Student: The target is a DUF1330 domain-containing protein from Novosphingobium, and the binder is a nanobody of 121 residues. Both are numbered sequentially along the chain, not by an antibody scheme.
Target sequence: MTDTPKGYVVAEVDVHDAEGFAAYRAAVPAVIAQFGGRYVVRGGAITGVEGGAPTGRIVIVEFPSKAQAEAFVNSAEYAPVAAIRQRTSSSRLFVVEGVEG
Starting binder sequence: QVQLQESGGGLVQAGGSLRLSCAASGRTSGIAISGWYRQAPGKERELVATILRSGITAYADSVRGRFTIARDNAKNTVYLQMNSLNPEDTAVYYCNALVRIGSRREYEDYWGQGTQVTVSS
Where on the target does the nanobody sit?

Tutor: Mostly on two helical stretches of the target, E19 to Q34 and V73 to R87, with S75 and E77 in loops. The surface is rich in alanine, valine and proline, with a few charged residues such as E19, E77 and R87. The binder's CDR1 and CDR3 meet the target's P80, CDR2 lies near A26, A30 and V31, and framework R45 forms a salt bridge with E19. The structures are models, and every effect on binding comes from a structure prediction model's scoring of the interface, not from an experiment.

Student: The first mutant carries I33->V in CDR1. What does I33 do in the template?

Tutor: It packs against the target's P80 and V81. The replacement is predicted to diminish binding by a large margin, so the template stays as it is. The model settles on no reliable pose for this mutant, so there are no new contacts to read. Valine is greasy too but smaller than isoleucine, so it may fill the space by P80 less well, though that alone hardly accounts for so large a drop.

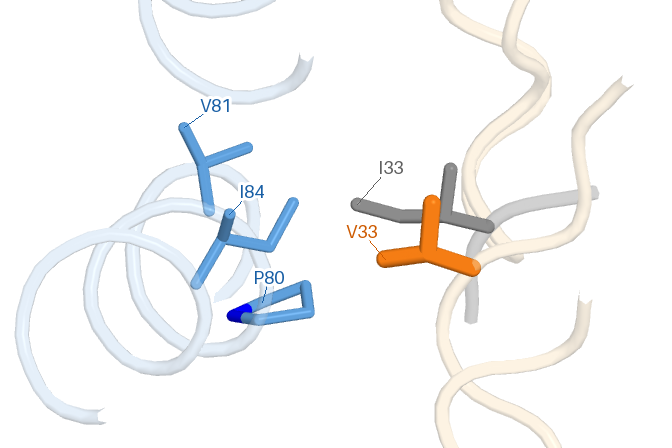
I33->V in close-up, with the old side chain in gray, the new one in orange and the target's P80, V81 and I84 in blue. The close-ups each come from a single predicted structure, whose polar contacts are dashed; a bond that most other predictions lack is treated as absent in the text.

Student: Next is R105->L in CDR3. Arginine looks busy there.

Tutor: It is. The R105 side chain hydrogen-bonds to the backbone of the target's V73 and packs on A82, but it also sits close to R85, another positive charge. With leucine, the mutant is predicted to boost binding, plainly, and becomes the template. L105 packs on A79, and the neighbouring R104 now packs there too, while I33 loses V81. Probably a greasy side chain suits this alanine-rich surface better than a charge facing R85, even at the cost of a hydrogen bond.

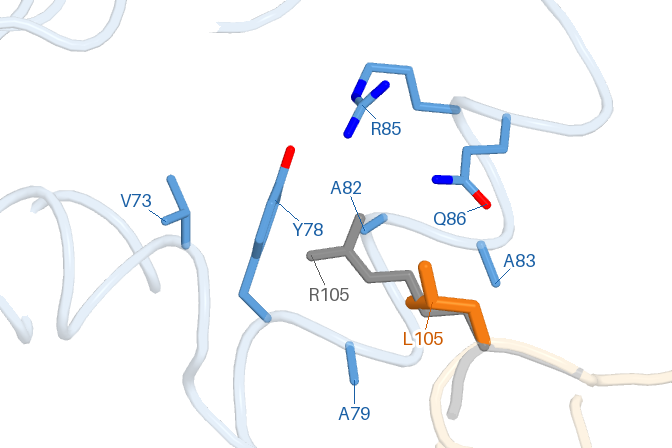
R105->L in close-up, with the target's V73, Y78, A79, A82, A83, R85 and Q86.

Student: Then two replacements arrive together: I33->L in CDR1 and Y107->F in CDR3.

Tutor: In the template, I33 packs on P80, and Y107 packs on the target's A79, P80 and A83. Together the two replacements are predicted to give binding another plain boost, and this mutant is the new template. L33 still packs on P80. F107 keeps all three of its neighbours, and its backbone now hydrogen-bonds to R87. Elsewhere, L47 packs on A23, and E44 packs on E19 despite the like charges, while R45 loses its salt bridge with E19. Losing tyrosine's polar hydroxyl may suit the greasy surroundings, but the pair can't be split into separate credits.

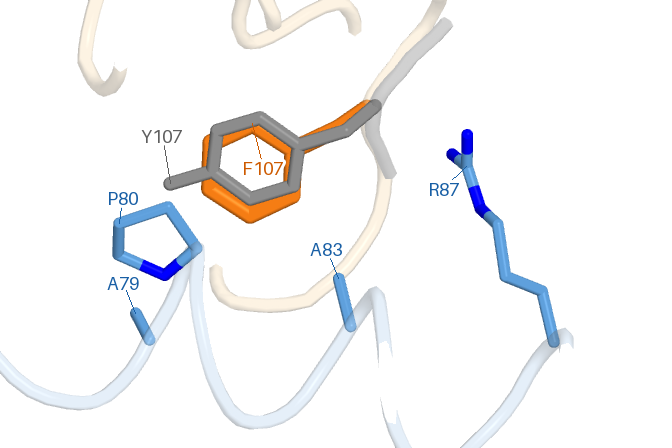
Y107->F in close-up, with the target's A79, P80, A83 and R87.

Student: What about L98->P with R100->Y, both in CDR3?

Tutor: L98 packs on the target's P80 and I84, whereas R100 only grazes A79. For the double mutant, predicted binding is greatly diminished, and the template is kept. No dependable pose emerges, so the new contacts are unknown. Proline is smaller than leucine and may fill the space by P80 and I84 poorly, but R100->Y could share the blame.

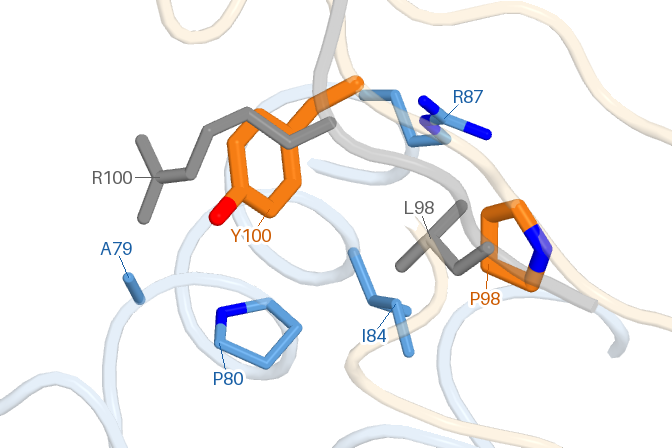
L98->P and R100->Y laid onto the template's pose, with the target's A79, P80, I84 and R87.

Student: Now A32->Q in CDR1 together with F107->R in CDR3.

Tutor: A32 packs on the target's P80. F107 packs on A79, P80 and A83, and its backbone bonds to R87. The prediction is a severe loss: this mutant is expected to diminish binding strongly, and the template doesn't change. Again the model offers no trustworthy pose. A likely reason is that both replacements bring polarity to a greasy patch, and R107 would add a positive charge near the target's R87. Which of the two does more harm is left open.

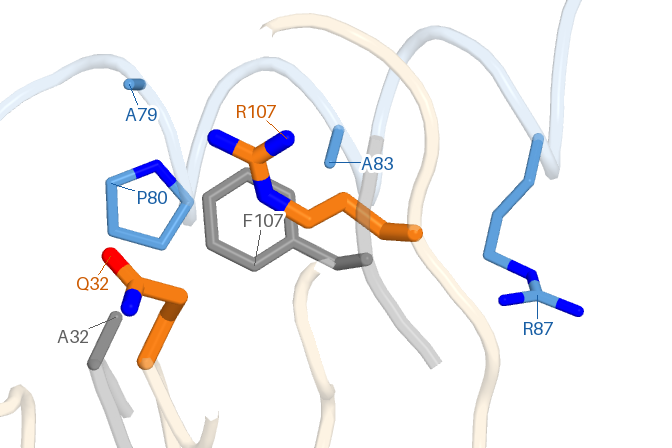
F107->R and A32->Q in close-up, with the target's A79, P80, A83 and R87.

Student: G102->S, also in CDR3, looks tiny. Does G102 even touch the target?

Tutor: Not steadily, and neither does S102. Even so, the replacement is predicted to diminish binding greatly, and the template remains. The contacts that vanish are elsewhere: I56 no longer packs on Q34, A58 leaves A27, and the R104 side chain gives up its hydrogen bond to the backbone of V73. Perhaps the added side chain disturbs how the loop settles, but the contacts don't show why such a small change costs so much.

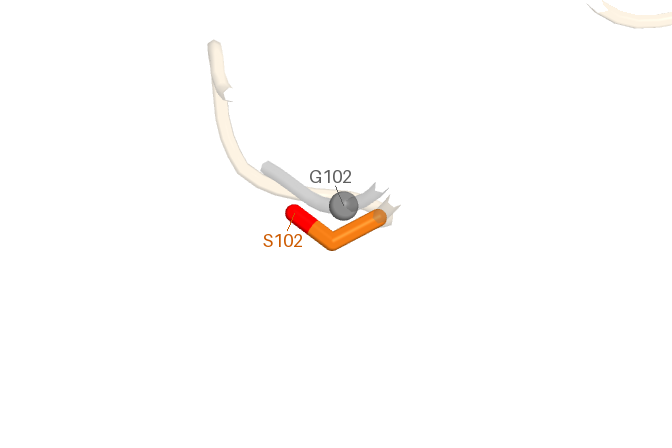
G102->S in close-up, where no target residue is close enough to be drawn.

Student: Position 98 comes up again, this time as L98->M alone.

Tutor: L98 still packs on the target's P80 and I84 in the template. Methionine there is predicted to boost binding, again plainly, and the mutant takes over as the template. M98 packs on the same two residues, while L52 in CDR2 loses its contact with V81. Methionine is greasy like leucine and more flexible, which may help it fit, but the listed contacts don't explain the gain.

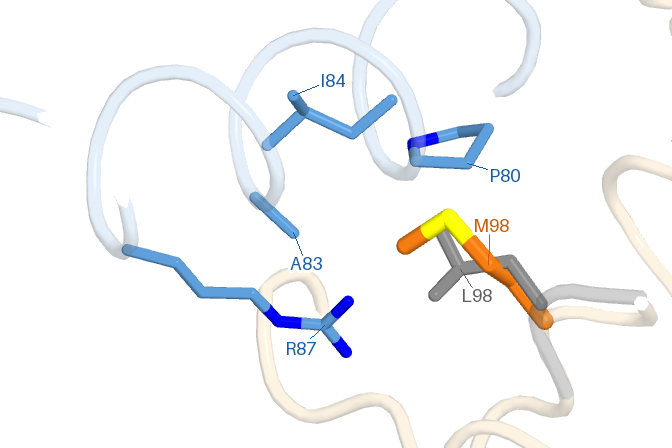
L98->M in close-up, with the target's P80, A83, I84 and R87.

Student: The following mutant pairs L52->M in CDR2 with R104->T in CDR3.

Tutor: L52 packs on the target's E77, and the R104 side chain hydrogen-bonds to the backbone of V73. This pair is predicted to diminish binding, clearly though not drastically, so the template holds. M52 actually touches more, packing on V31, E77 and V81. T104, however, merely brushes A79, and I56 loses Q34. The likelier culprit is threonine, too short to replace arginine's hydrogen bond, but the two replacements aren't separated here.

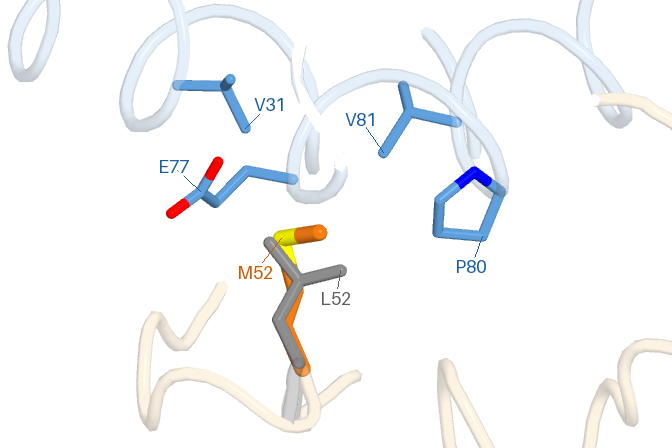
L52->M in close-up, with the target's V31, E77, P80 and V81.

Student: Two CDR2 replacements now: L52->Y and I56->P.

Tutor: L52 packs on the target's E77, and I56 packs on A30 and Q34. Together, tyrosine and proline are predicted to diminish binding by a wide margin, and the template stands. Y52 looks well placed: its side chain hydrogen-bonds to the backbone of A27 and packs on V31 and V81. P56 hardly meets A30 and Q34. The smaller proline probably gives up packing that Y52 doesn't repay, though this mutant alone can't prove it.

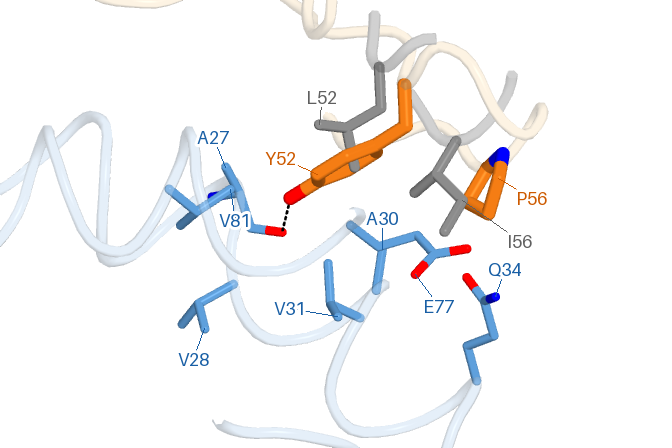
L52->Y and I56->P in close-up, with the target's A27, V28, A30, V31, Q34, E77 and V81.

Student: I56->G tests that position alone. What is there to lose?

Tutor: The packing of I56 on the target's A30 and Q34. Its replacement by glycine is predicted to diminish binding, a clear loss but a smaller one than in the previous mutant, and the template is unchanged. G56 makes no steady contact with the target. Glycine has no side chain to pack with, which is probably the whole story, and it suggests that I56 earns its place.

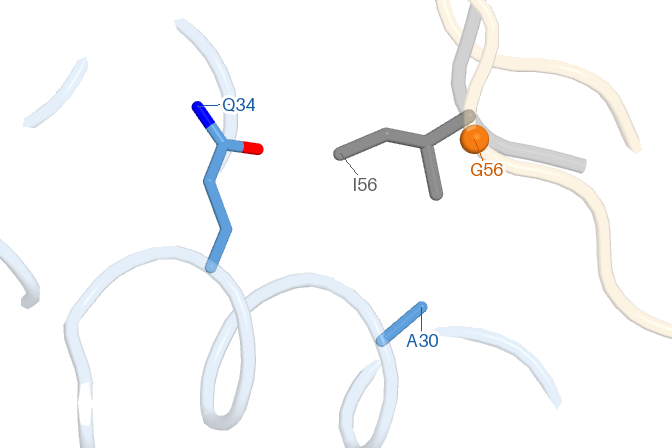
I56->G in close-up, with the target's A30 and Q34.

Student: L105->F goes back to CDR3. Is an aromatic ring welcome there?

Tutor: L105 packs on the target's A79. Phenylalanine leaves predicted binding about where it was, so the template is retained. F105 reaches further, packing on A79, A82 and Q86, but the R104 side chain swaps its hydrogen bond to the backbone of V73 for one to N74. The larger ring's extra packing may be offset by that shift.

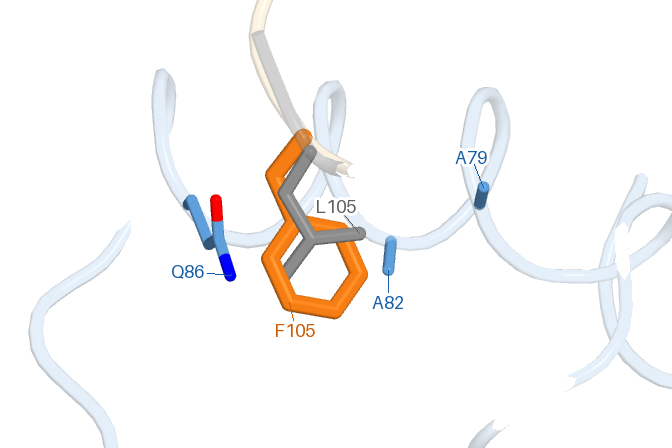
L105->F in close-up, with the target's A79, A82 and Q86.

Student: And E108->D, one acid for another in CDR3?

Tutor: E108 only skims the target's R87. The replacement makes no real difference to predicted binding, and the template carries on. D108 skims R87 in the same way. The charge is the same and the contact slight, so there is little to gain or lose.

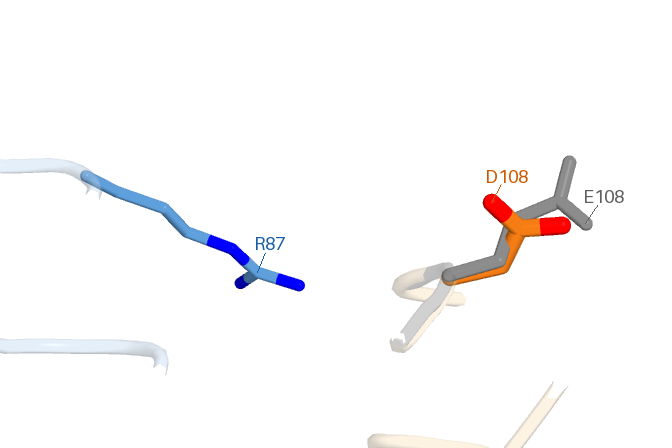
E108->D in close-up, with the target's R87.

Student: L52->Y returns without its proline partner. How does it do?

Tutor: In the template, L52 packs on the target's E77. On its own, tyrosine is predicted neither to boost nor to diminish binding noticeably, and the template stays. The Y52 side chain hydrogen-bonds to the backbone of A27, and it packs on V31, E77 and V81. Its larger, partly polar ring evidently fits, but the added contacts bring no predicted gain. This also points to I56->P as the main source of the earlier pair's large loss.

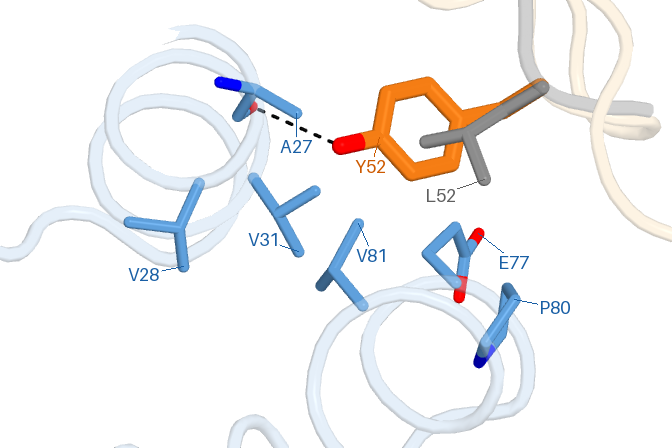
L52->Y in close-up, with the target's A27, V28, V31, E77, P80 and V81.

Student: L52->F has the ring without the hydroxyl. Does that matter?

Tutor: The starting point is the same, L52 packing on the target's E77. Predicted binding stays level here as well, and the template isn't replaced. F52 packs on V31, E77 and V81, and I56 adds a contact with E77. It seems position 52 accepts greasy or aromatic side chains of several sizes without rewarding the larger ones.

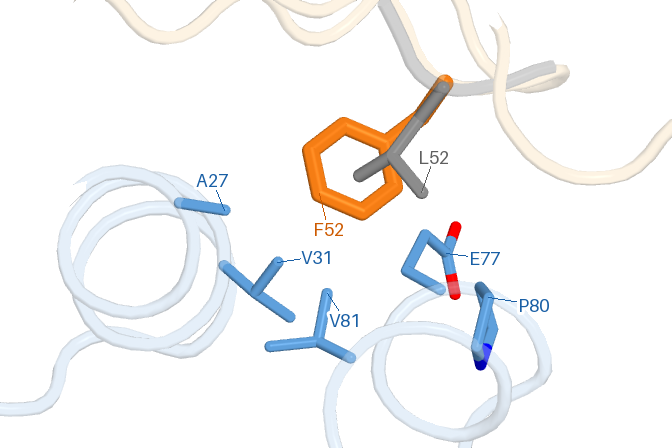
L52->F in close-up, with the target's A27, V31, E77, P80 and V81.

Student: Next, R104->Q and F107->L, both in CDR3.

Tutor: The R104 side chain hydrogen-bonds to the backbone of the target's V73. F107 packs on A79, P80 and A83, with its backbone bonded to R87. Changing both is predicted to diminish binding heavily, and the template is kept. Q104 finds new partners, packing on S75 and A76 and hydrogen-bonding to the backbone of A76, and L52 now packs on P80 and V81. L107 keeps A79 and P80 but loses A83 and the bond to R87. Leucine lacks phenylalanine's broad aromatic face, which may matter here, but the share of each replacement is unknown.

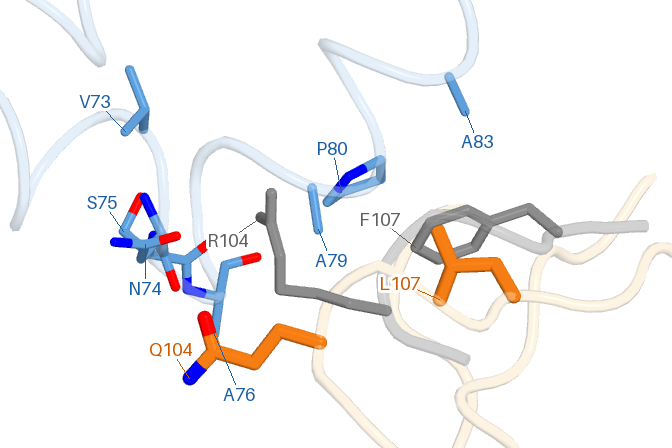
F107->L and R104->Q in close-up, with the target's V73, N74, S75, A76, A79, P80 and A83.

Student: Y59->N takes a large ring out of CDR2. What does Y59 hold?

Tutor: Very little: it just grazes the target's A26. Binding is predicted to be essentially unaffected, and the template remains. N59 grazes A26 too, and A58 stops packing on A27. With so slight a contact to begin with, the smaller polar side chain probably has little to spoil.

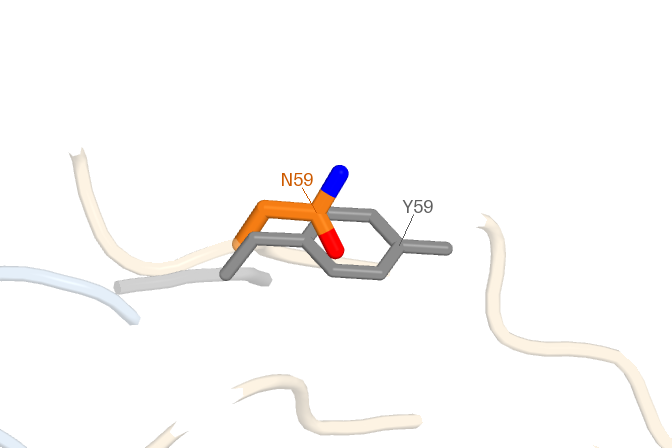
Y59->N in close-up, where no target residue is close enough to be drawn.

Student: R104->Q comes back, now with D109->F in CDR3.

Tutor: R104 holds the backbone of the target's V73, and D109 forms a salt bridge with R87. This mutant is predicted to diminish binding severely, so the template survives. The model finds no convincing pose. Phenylalanine has no charge to pair with R87, a probable cost, but losing R104 may contribute as well.

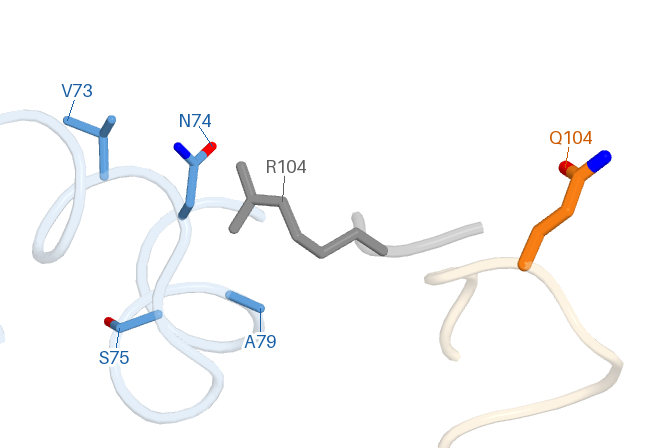
R104->Q laid onto the template's pose, with the target's V73, N74, S75 and A79.

Student: So which design is best overall?

Tutor: The template that L98->M produced. It differs from the start by I33->L, L98->M, R105->L and Y107->F, and it is predicted to bind far better than the starting design.
Final binder sequence: QVQLQESGGGLVQAGGSLRLSCAASGRTSGIALSGWYRQAPGKERELVATILRSGITAYADSVRGRFTIARDNAKNTVYLQMNSLNPEDTAVYYCNAMVRIGSRLEFEDYWGQGTQVTVSS

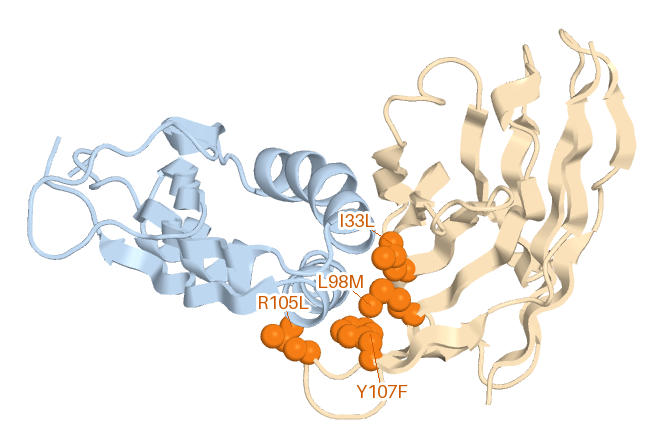
The whole final complex, with the target in pale blue, the binder in pale orange and the side chains that differ from the start as orange spheres.

Student: What does this target want from a binder?

Tutor: The predictions favor greasy side chains around the target's P80. Position 33 does well with leucine, though that came paired with Y107->F, and poorly with valine. Position 98 favors methionine over leucine. Position 107 favors an aromatic: arginine and leucine there both appear in heavily losing pairs. Position 105 wants a greasy residue, leucine or phenylalanine, not arginine beside R85.

In CDR2, isoleucine at 56 should stay, since glycine costs binding and proline probably does too. Position 52 is tolerant: tyrosine and phenylalanine match leucine.

Polar contacts need precise placement. Keep R104, whose side chain holds the backbone of V73, and D109, which pairs with R87. Every mutant that changes either one loses, though always with a second replacement alongside. Leave G102 alone, even though the reason is unclear. E108->D and Y59->N change little, so those positions offer room for other aims. Above all, avoid shrinking the side chains at 33 and 56, or putting charge into the greasy patch around P80.